# Editing a minibinder against an arachnid DUF7041 protein

The target is a DUF7041 domain-containing protein from Arachnida.

Target sequence: MTGEEKVVPITTNPSINDDSCPAVARVSFKAPLFWRQNPTLYFAQIESQFAIAGITKDETKYHHVVAAIETDVIAQVSDIILNPPEELKYEALKERLIEQFADSETHRLKLLLQEL

Starting minibinder: QWFREFLEALRKGATDPEEAKRLFRRVLRRYGSSGEMPAEFREIAENNVLLFERDPEIASRAARRAYRILVQ

Structure prediction before any mutation:
Amino acid sequence: MTGEEKVVPITTNPSINDDSCPAVARVSFKAPLFWRQNPTLYFAQIESQFAIAGITKDETKYHHVVAAIETDVIAQVSDIILNPPEELKYEALKERLIEQFADSETHRLKLLLQEL
Amino acid sequence: QWFREFLEALRKGATDPEEAKRLFRRVLRRYGSSGEMPAEFREIAENNVLLFERDPEIASRAARRAYRILVQ
């Protein structure tokens, strides 16, 4: 019946001794899969997620996006993946993904607006 | 129908965080599981509810940016 120790209250409030970022961001921020049909919207969304998670460094953002792109998309940006620039890796990858896919996004969004 | 309501939620996000949050929750309730609303837009709506709860300033900027992308 009371073979266990005293029940400890379940609390999610960690002791803040060395907290440098939000607990969610420290544990497991994962970017959503890249939306090849809506690249401009994708980056708008993921950048808001980075902001709420406290992710500010270009290289950190870069690694999250690389983990979120599909194999056939990787093939289209493989030059950046295999030989990234020394600085501004995220911005370079973002620019290339938008360049590759944004024309179809604009066309598709126009069709949605017309059906209003 | 879902796109009109989605755009209105974004538009309100620039000026009225509590109303925008309510409108995004309503869009998700009405269209989020029906297949009518593409998954990308459902994820944006879910993200906006979270953003408006955590940081209304970031959320308002994100909503204004998304609105601009969608309508020009």

The structures and binding outcomes described here are computed, so they are plausible estimates and not measurements.

## Step 1: F3L

Could F3L, in the binder's first helix, give a tighter hold on the target?

No, the predicted hold is looser. Binder F3 rests against target L112, L113 and L116, and leucine reaches the same residues, though elsewhere binder N47 loses touch with target Q49. Both side chains are hydrophobic, but the broad phenyl ring probably covers this leucine patch better than the smaller, branched replacement. The starting sequence remains the working design.

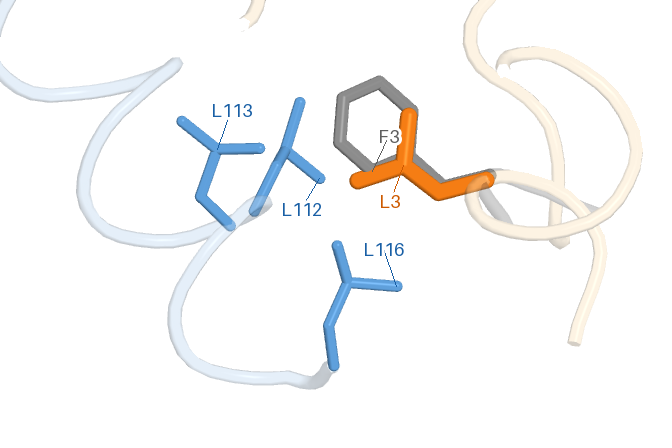
F3L is shown with the old side chain in gray, the new one in orange, and target L112, L113 and L116 in blue. The close-ups each come from a single predicted structure, whose polar contacts are dashed; the text follows the consensus of the predictions, so the two can differ.

## Step 2: I69L

Is there any binding benefit from I69L in helix 4?

None, and the predicted cost is large. Binder I69 sits against target T40 and L41, while the leucine variant cannot be placed on the target with confidence. Leucine has the same atoms as isoleucine but branches farther from the backbone, so this site may depend on exact shape. Without a reliable pose, that remains an inference. I69 stays.

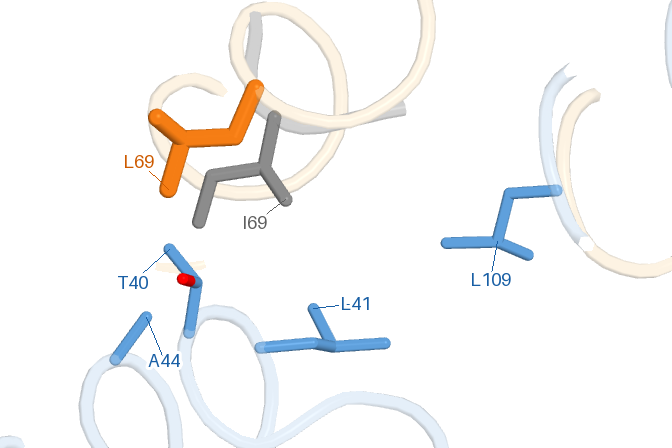
I69L is shown with target T40, L41, A44 and L109.

## Step 3: F41K

Does F41K, in helix 3, leave binding unchanged?

No, predicted binding falls sharply. The ring of binder F41 lies against target L41 and L112, bridging parts of the target that are far apart in sequence. With lysine, no dependable bound arrangement emerges. The edit plausibly removes a hydrophobic anchor and puts a charge where leucines cannot compensate for its lost water. The working design keeps F41.

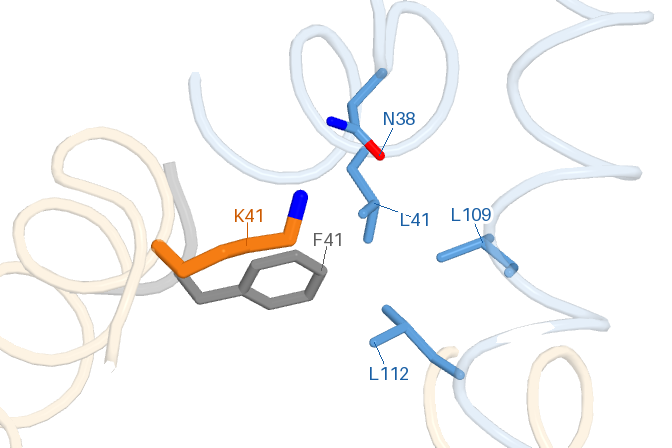
The F41K variant is laid onto the earlier design's pose, beside target N38, L41, L109 and L112.

## Step 4: L51K

Is the L51K variant, altered farther along helix 3, an improvement over the working design?

No, it is predicted to be a long way behind. Binder L51 meets target S48 and I52, and the position of the lysine variant on the target is uncertain. A charged amine is probably a poor neighbor for the nonpolar target I52, although there are no trustworthy new contacts to confirm this. L51 is retained.

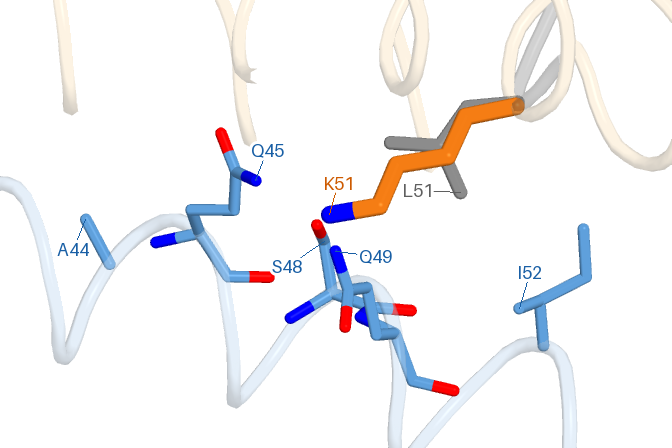
The L51K variant is overlaid on the earlier design's pose, with target A44, Q45, S48, Q49 and I52.

## Step 5: A66M

Is A66M, in helix 4, likely to improve, impair or maintain binding?

It is predicted to improve binding greatly. The methyl group of binder A66 only grazes target L41, whereas methionine extends to target A44 and Q45. Its long, flexible side chain appears to fill space that alanine leaves empty, adding close contact without introducing a charge. A66M becomes part of the working design.

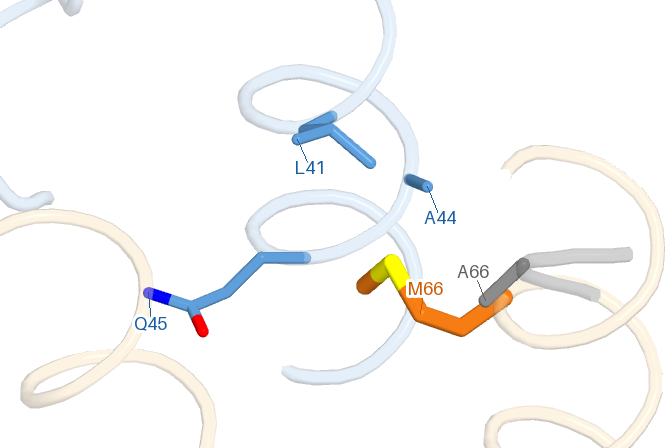
A66M is shown with target L41, A44 and Q45.

## Step 6: E40D

Could E40D, which shortens an acidic side chain in helix 3, tighten the binder's hold?

No, the modelled hold is much looser. In the working design, binder E40 leans on target W35. Aspartate keeps that contact and adds a hydrogen bond to target N38 and a salt bridge with target R108. Binder F41 also gains contact with target R108, and binder L51 with target S48, while binder N47 parts from target Q49.

These mostly favorable-looking changes do not explain the loss, a reminder that added contacts need not make a better design. E40 stays.

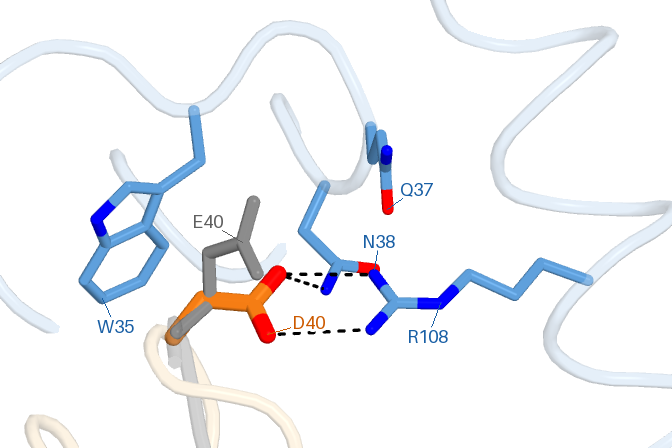
E40D is shown with target W35, Q37, N38 and R108.

## Step 7: I58D

Does binding gain anything from I58D in helix 4?

No, the edit is a predicted liability. Binder I58 covers target A51 and I52, but aspartate finds no lasting partner on the target. The nearby binder residues R54 and D55 also lose contact with target I52. A short, charged side chain probably prefers water to this nonpolar surface, and its neighbors seem to come away with it. The edit is dropped.

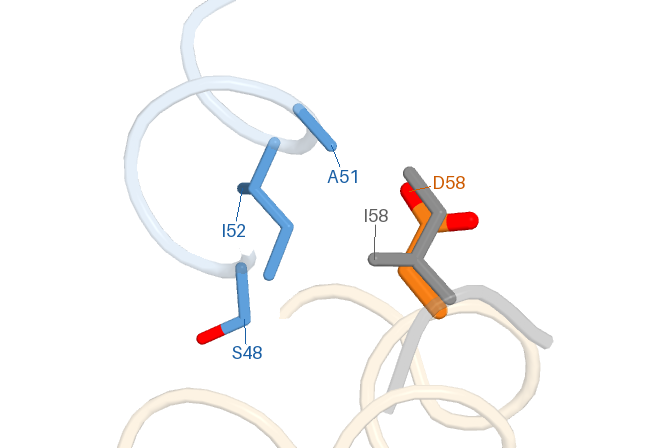
I58D is shown with target S48, A51 and I52.

## Step 8: F3M

Does binding stay the same with F3M in helix 1?

No, computed binding goes down. Where binder F3 spans target L112, L113 and L116, methionine holds on to L112 alone. A slender, flexible chain seems unable to replace the ring's broad face, in keeping with the leucine result in step 1. The working design keeps F3.

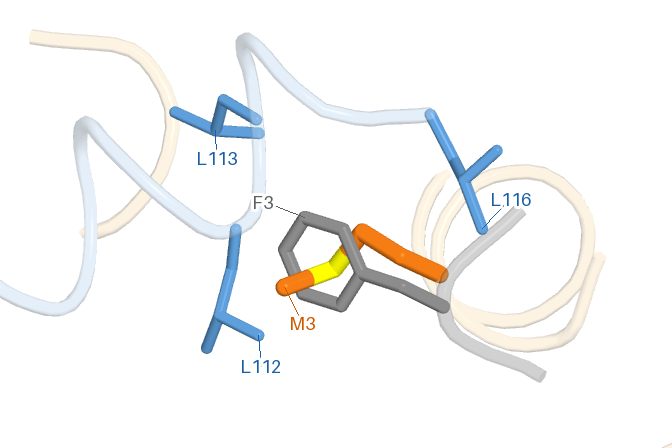
F3M is shown with target L112, L113 and L116.

## Step 9: R54K

Does the R54K variant, edited in helix 3, improve on the working design?

No, the two are predicted to be on par. Binder R54 lies against target I52, and so does lysine. Both side chains carry a positive charge on a hydrocarbon stem, which suggests that this contact has no special need for arginine's guanidinium group. With no clear gain, R54 remains.

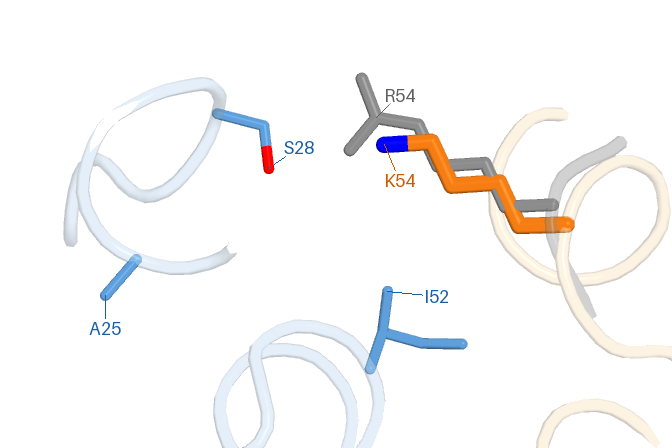
R54K is shown with target A25, S28 and I52.

## Step 10: E40K

Would E40K, a charge reversal in helix 3, improve, impair or maintain binding?

It is expected to impair binding severely. Lysine preserves the contact that binder E40 makes with target W35 and forms a hydrogen bond to target N38. Farther away, binder R54 gains a hydrogen bond to the backbone of target I52, but binder D55 and I58 lose contact with that residue. The hydrogen bond from binder N47 to target Q49 also disappears.

The reversed charge may contribute, but it cannot be the whole explanation at this position, since the acidic aspartate also fares badly. E40 is kept.

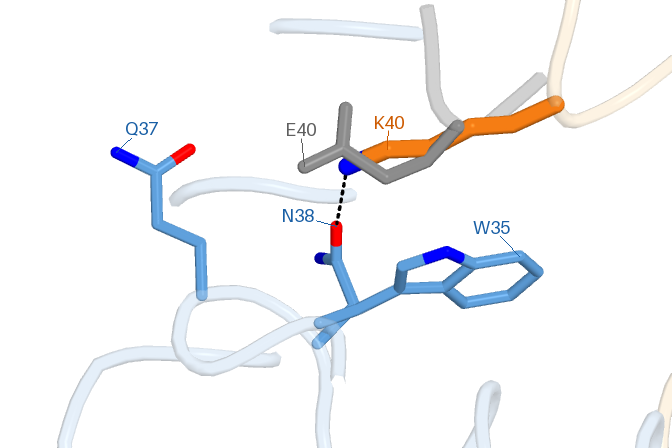
E40K is shown with target W35, Q37 and N38.

## Step 11: L51Q

Could L51Q, in helix 3, give the binder a firmer grip?

No, the predicted grip stays similar. In the working design, binder L51 touches target I52. Glutamine maintains that contact and adds a hydrogen bond to target S48, which may just repay the cost of taking its amide out of water.

The site therefore seems to accept a neutral polar residue. The contrast with L51K hints that charge is the difficulty there, although that variant also lacks A66M. L51 stays.

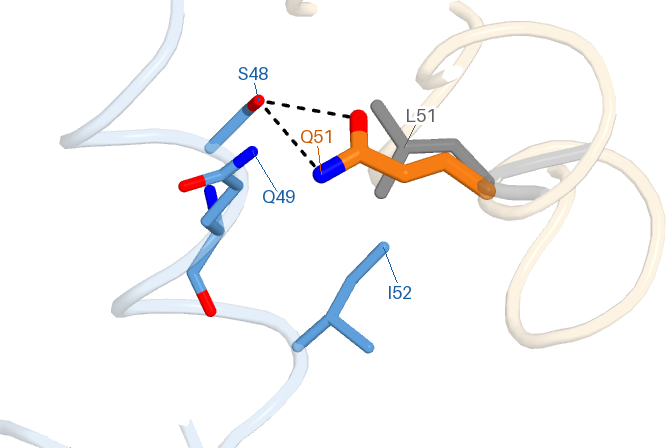
L51Q is shown with target S48, Q49 and I52.

## Step 12: M66H

Is there any binding benefit from M66H in helix 4?

Neither benefit nor harm is predicted. Like binder M66, histidine fits against target A44 and Q45, and it also forms a hydrogen bond to the backbone of Q45. That target residue gains further hydrogen bonds with binder N47 and the backbone of binder E43.

Methionine and histidine fare alike, while alanine falls far short of methionine, so filling the space probably matters more than adding polar bonds. The working design keeps M66.

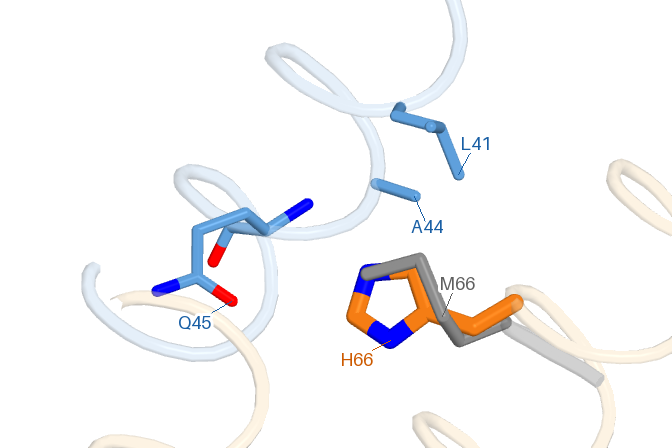
M66H is shown with target L41, A44 and Q45.

## Step 13: F3W

Does F3W, which enlarges the ring in helix 1, leave binding unchanged?

Yes, predicted binding is about the same. Tryptophan covers target L112, L113 and L116, just as binder F3 does. Alongside the leucine and methionine results, this suggests that an aromatic face suits the patch, with no reward for extra size. F3 is retained.

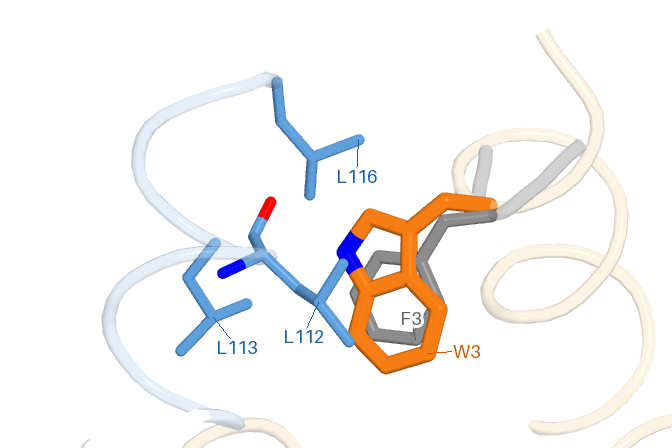
F3W is shown with target L112, L113 and L116.

## Step 14: Q1S

Is the Q1S variant, altered at the binder's N-terminus, an improvement over the working design?

Yes, it is a predicted improvement. Binder Q1, just ahead of helix 1, has no consistent contact with the target, while serine brushes target L116. Elsewhere, binder L51 gains contact with target S48.

Such small changes do not fully explain the gain. Serine often caps the start of a helix, so it may steady the segment that carries binder W2 and F3. Q1S joins A66M in the working design.

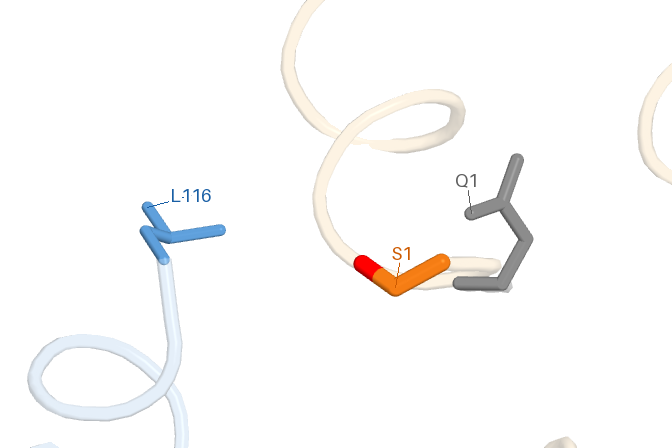
Q1S is shown with target L116.

## Step 15: E40I

Should E40I, in helix 3, be expected to improve, impair or maintain binding?

The prediction is a large impairment. Isoleucine still meets target W35, as binder E40 does, and binder I44 gains contact with target Q45. However, binder W2 and F3 both lose target L112, and binder L70 loses target L109.

A hydrophobic residue might seem a natural partner for tryptophan, yet here it appears to unsettle hydrophobic contacts elsewhere in the interface. The edit is not carried forward.

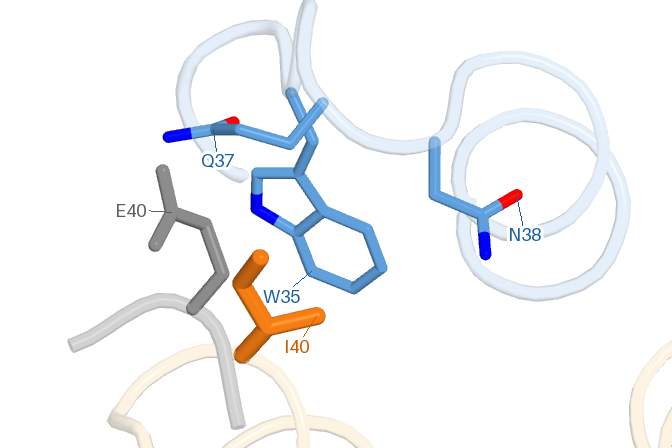
E40I is shown with target W35, Q37 and N38.

## Step 16: F3W with S1 in place

Could F3W give a tighter hold now that the working design carries Q1S?

No, the computed hold is looser. Binder F3 lies against target L112, L113 and L116, but tryptophan now only skims L112 and L113. Binder R4 also loses contact with target L116, and binder I44 with target L41.

The same edit is neutral in step 13, and the backgrounds differ only at binder position 1. Serine may favor a placement of helix 1 that accommodates the larger ring less well. F3 stays.

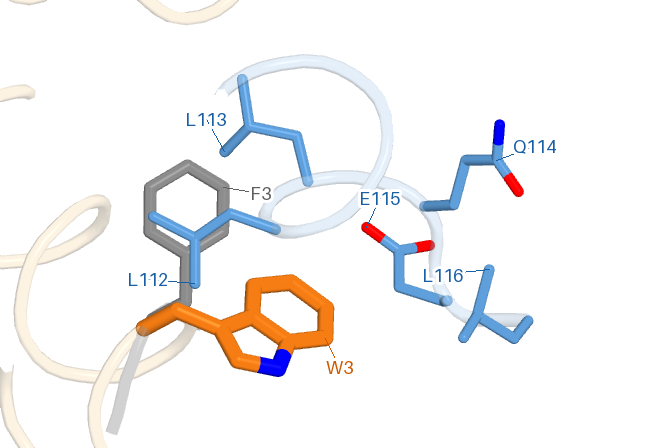
F3W is shown with target L112, L113, Q114, E115 and L116.

## Step 17: E40S

Does E40S, a small polar replacement in helix 3, bring any binding benefit?

None, and it is predicted to be a serious liability. Serine keeps the contact of binder E40 with target W35, but helix 1 changes partners. Binder W2 and F3 trade target L112 for L109, F3 also loses target L116, and binder L7 picks up target L113.

Aspartate, lysine, isoleucine and serine all touch target W35 and all fare far worse, so that contact alone cannot account for the preference. Glutamate's combination of length and charge may help seat the binder as a whole. E40 remains.

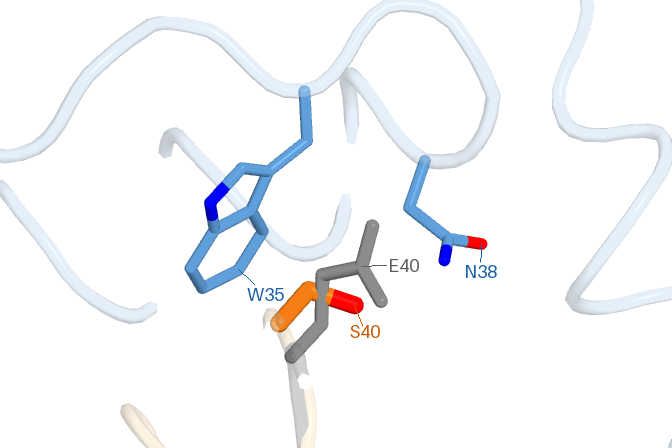
E40S is shown with target W35 and N38.

## Step 18: V71T

Does V71T, in helix 4, leave binding as it is?

Yes, modelled binding is essentially unchanged. Binder V71 makes only glancing contact with target L113, as does threonine. Swapping a methyl group for a hydroxyl preserves the branched shape and probably matters little at the rim of the interface. The working design keeps V71.

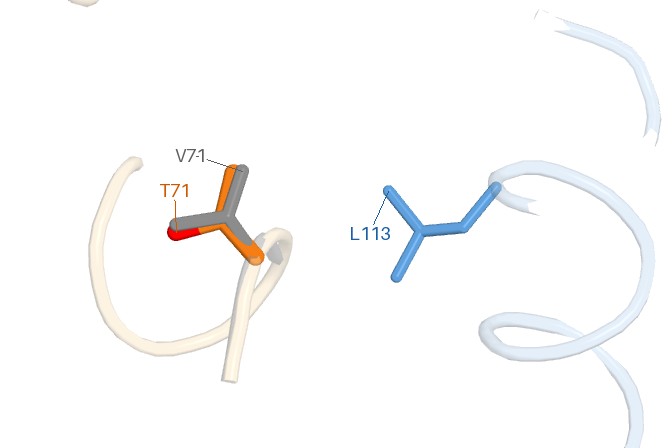
V71T is shown with target L113.

## The design with Q1S and A66M

Which design comes out best overall?

It is the working design from step 14, which carries Q1S and A66M. It is predicted to bind far better than the starting minibinder, and its interface is modelled with confidence.

Final minibinder: SWFREFLEALRKGATDPEEAKRLFRRVLRRYGSSGEMPAEFREIAENNVLLFERDPEIASRAARRMYRILVQ

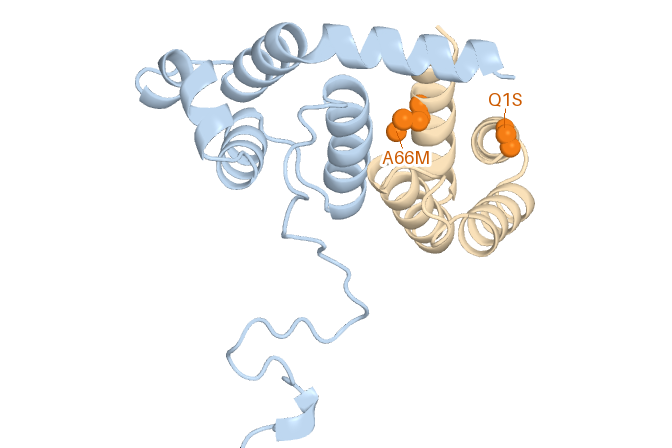
The whole final complex is shown with the target in pale blue, the binder in pale orange, and the edited side chains S1 and M66 as orange spheres.

## What does this target want from a binder?

The predictions favor well-fitted hydrophobic side chains around target L41 and along target L109, L112, L113 and L116. Binder F41 and I69 appear central, and even leucine is a poor substitute at position 69. Phenylalanine is the most dependable choice at binder position 3, where leucine and methionine fall short and tryptophan depends on the background. Binder W2, I44 and L70 also contact these surfaces, though no edit tests them.

Along the target helix that runs through A44 and I52, the predictions favor a side chain at binder position 66 large enough to reach target A44 and Q45, with methionine and histidine doing about equally well. They also favor nonpolar isoleucine at binder position 58 and an uncharged leucine or glutamine at 51. The hydrogen bonds from binder N47 to target S48 and Q49, and the salt bridge from binder R65 to target E47, are present but untested.

Beside target W35, glutamate is strongly preferred at binder position 40 over every replacement tried. Serine is favored over glutamine at binder position 1, while positions 54 and 71 tolerate the conservative edits made there. On these predictions, the things to avoid are replacing binder E40, leaving position 66 as small as alanine, changing the branching at 69, and putting charge at the hydrophobic positions 41, 51 and 58.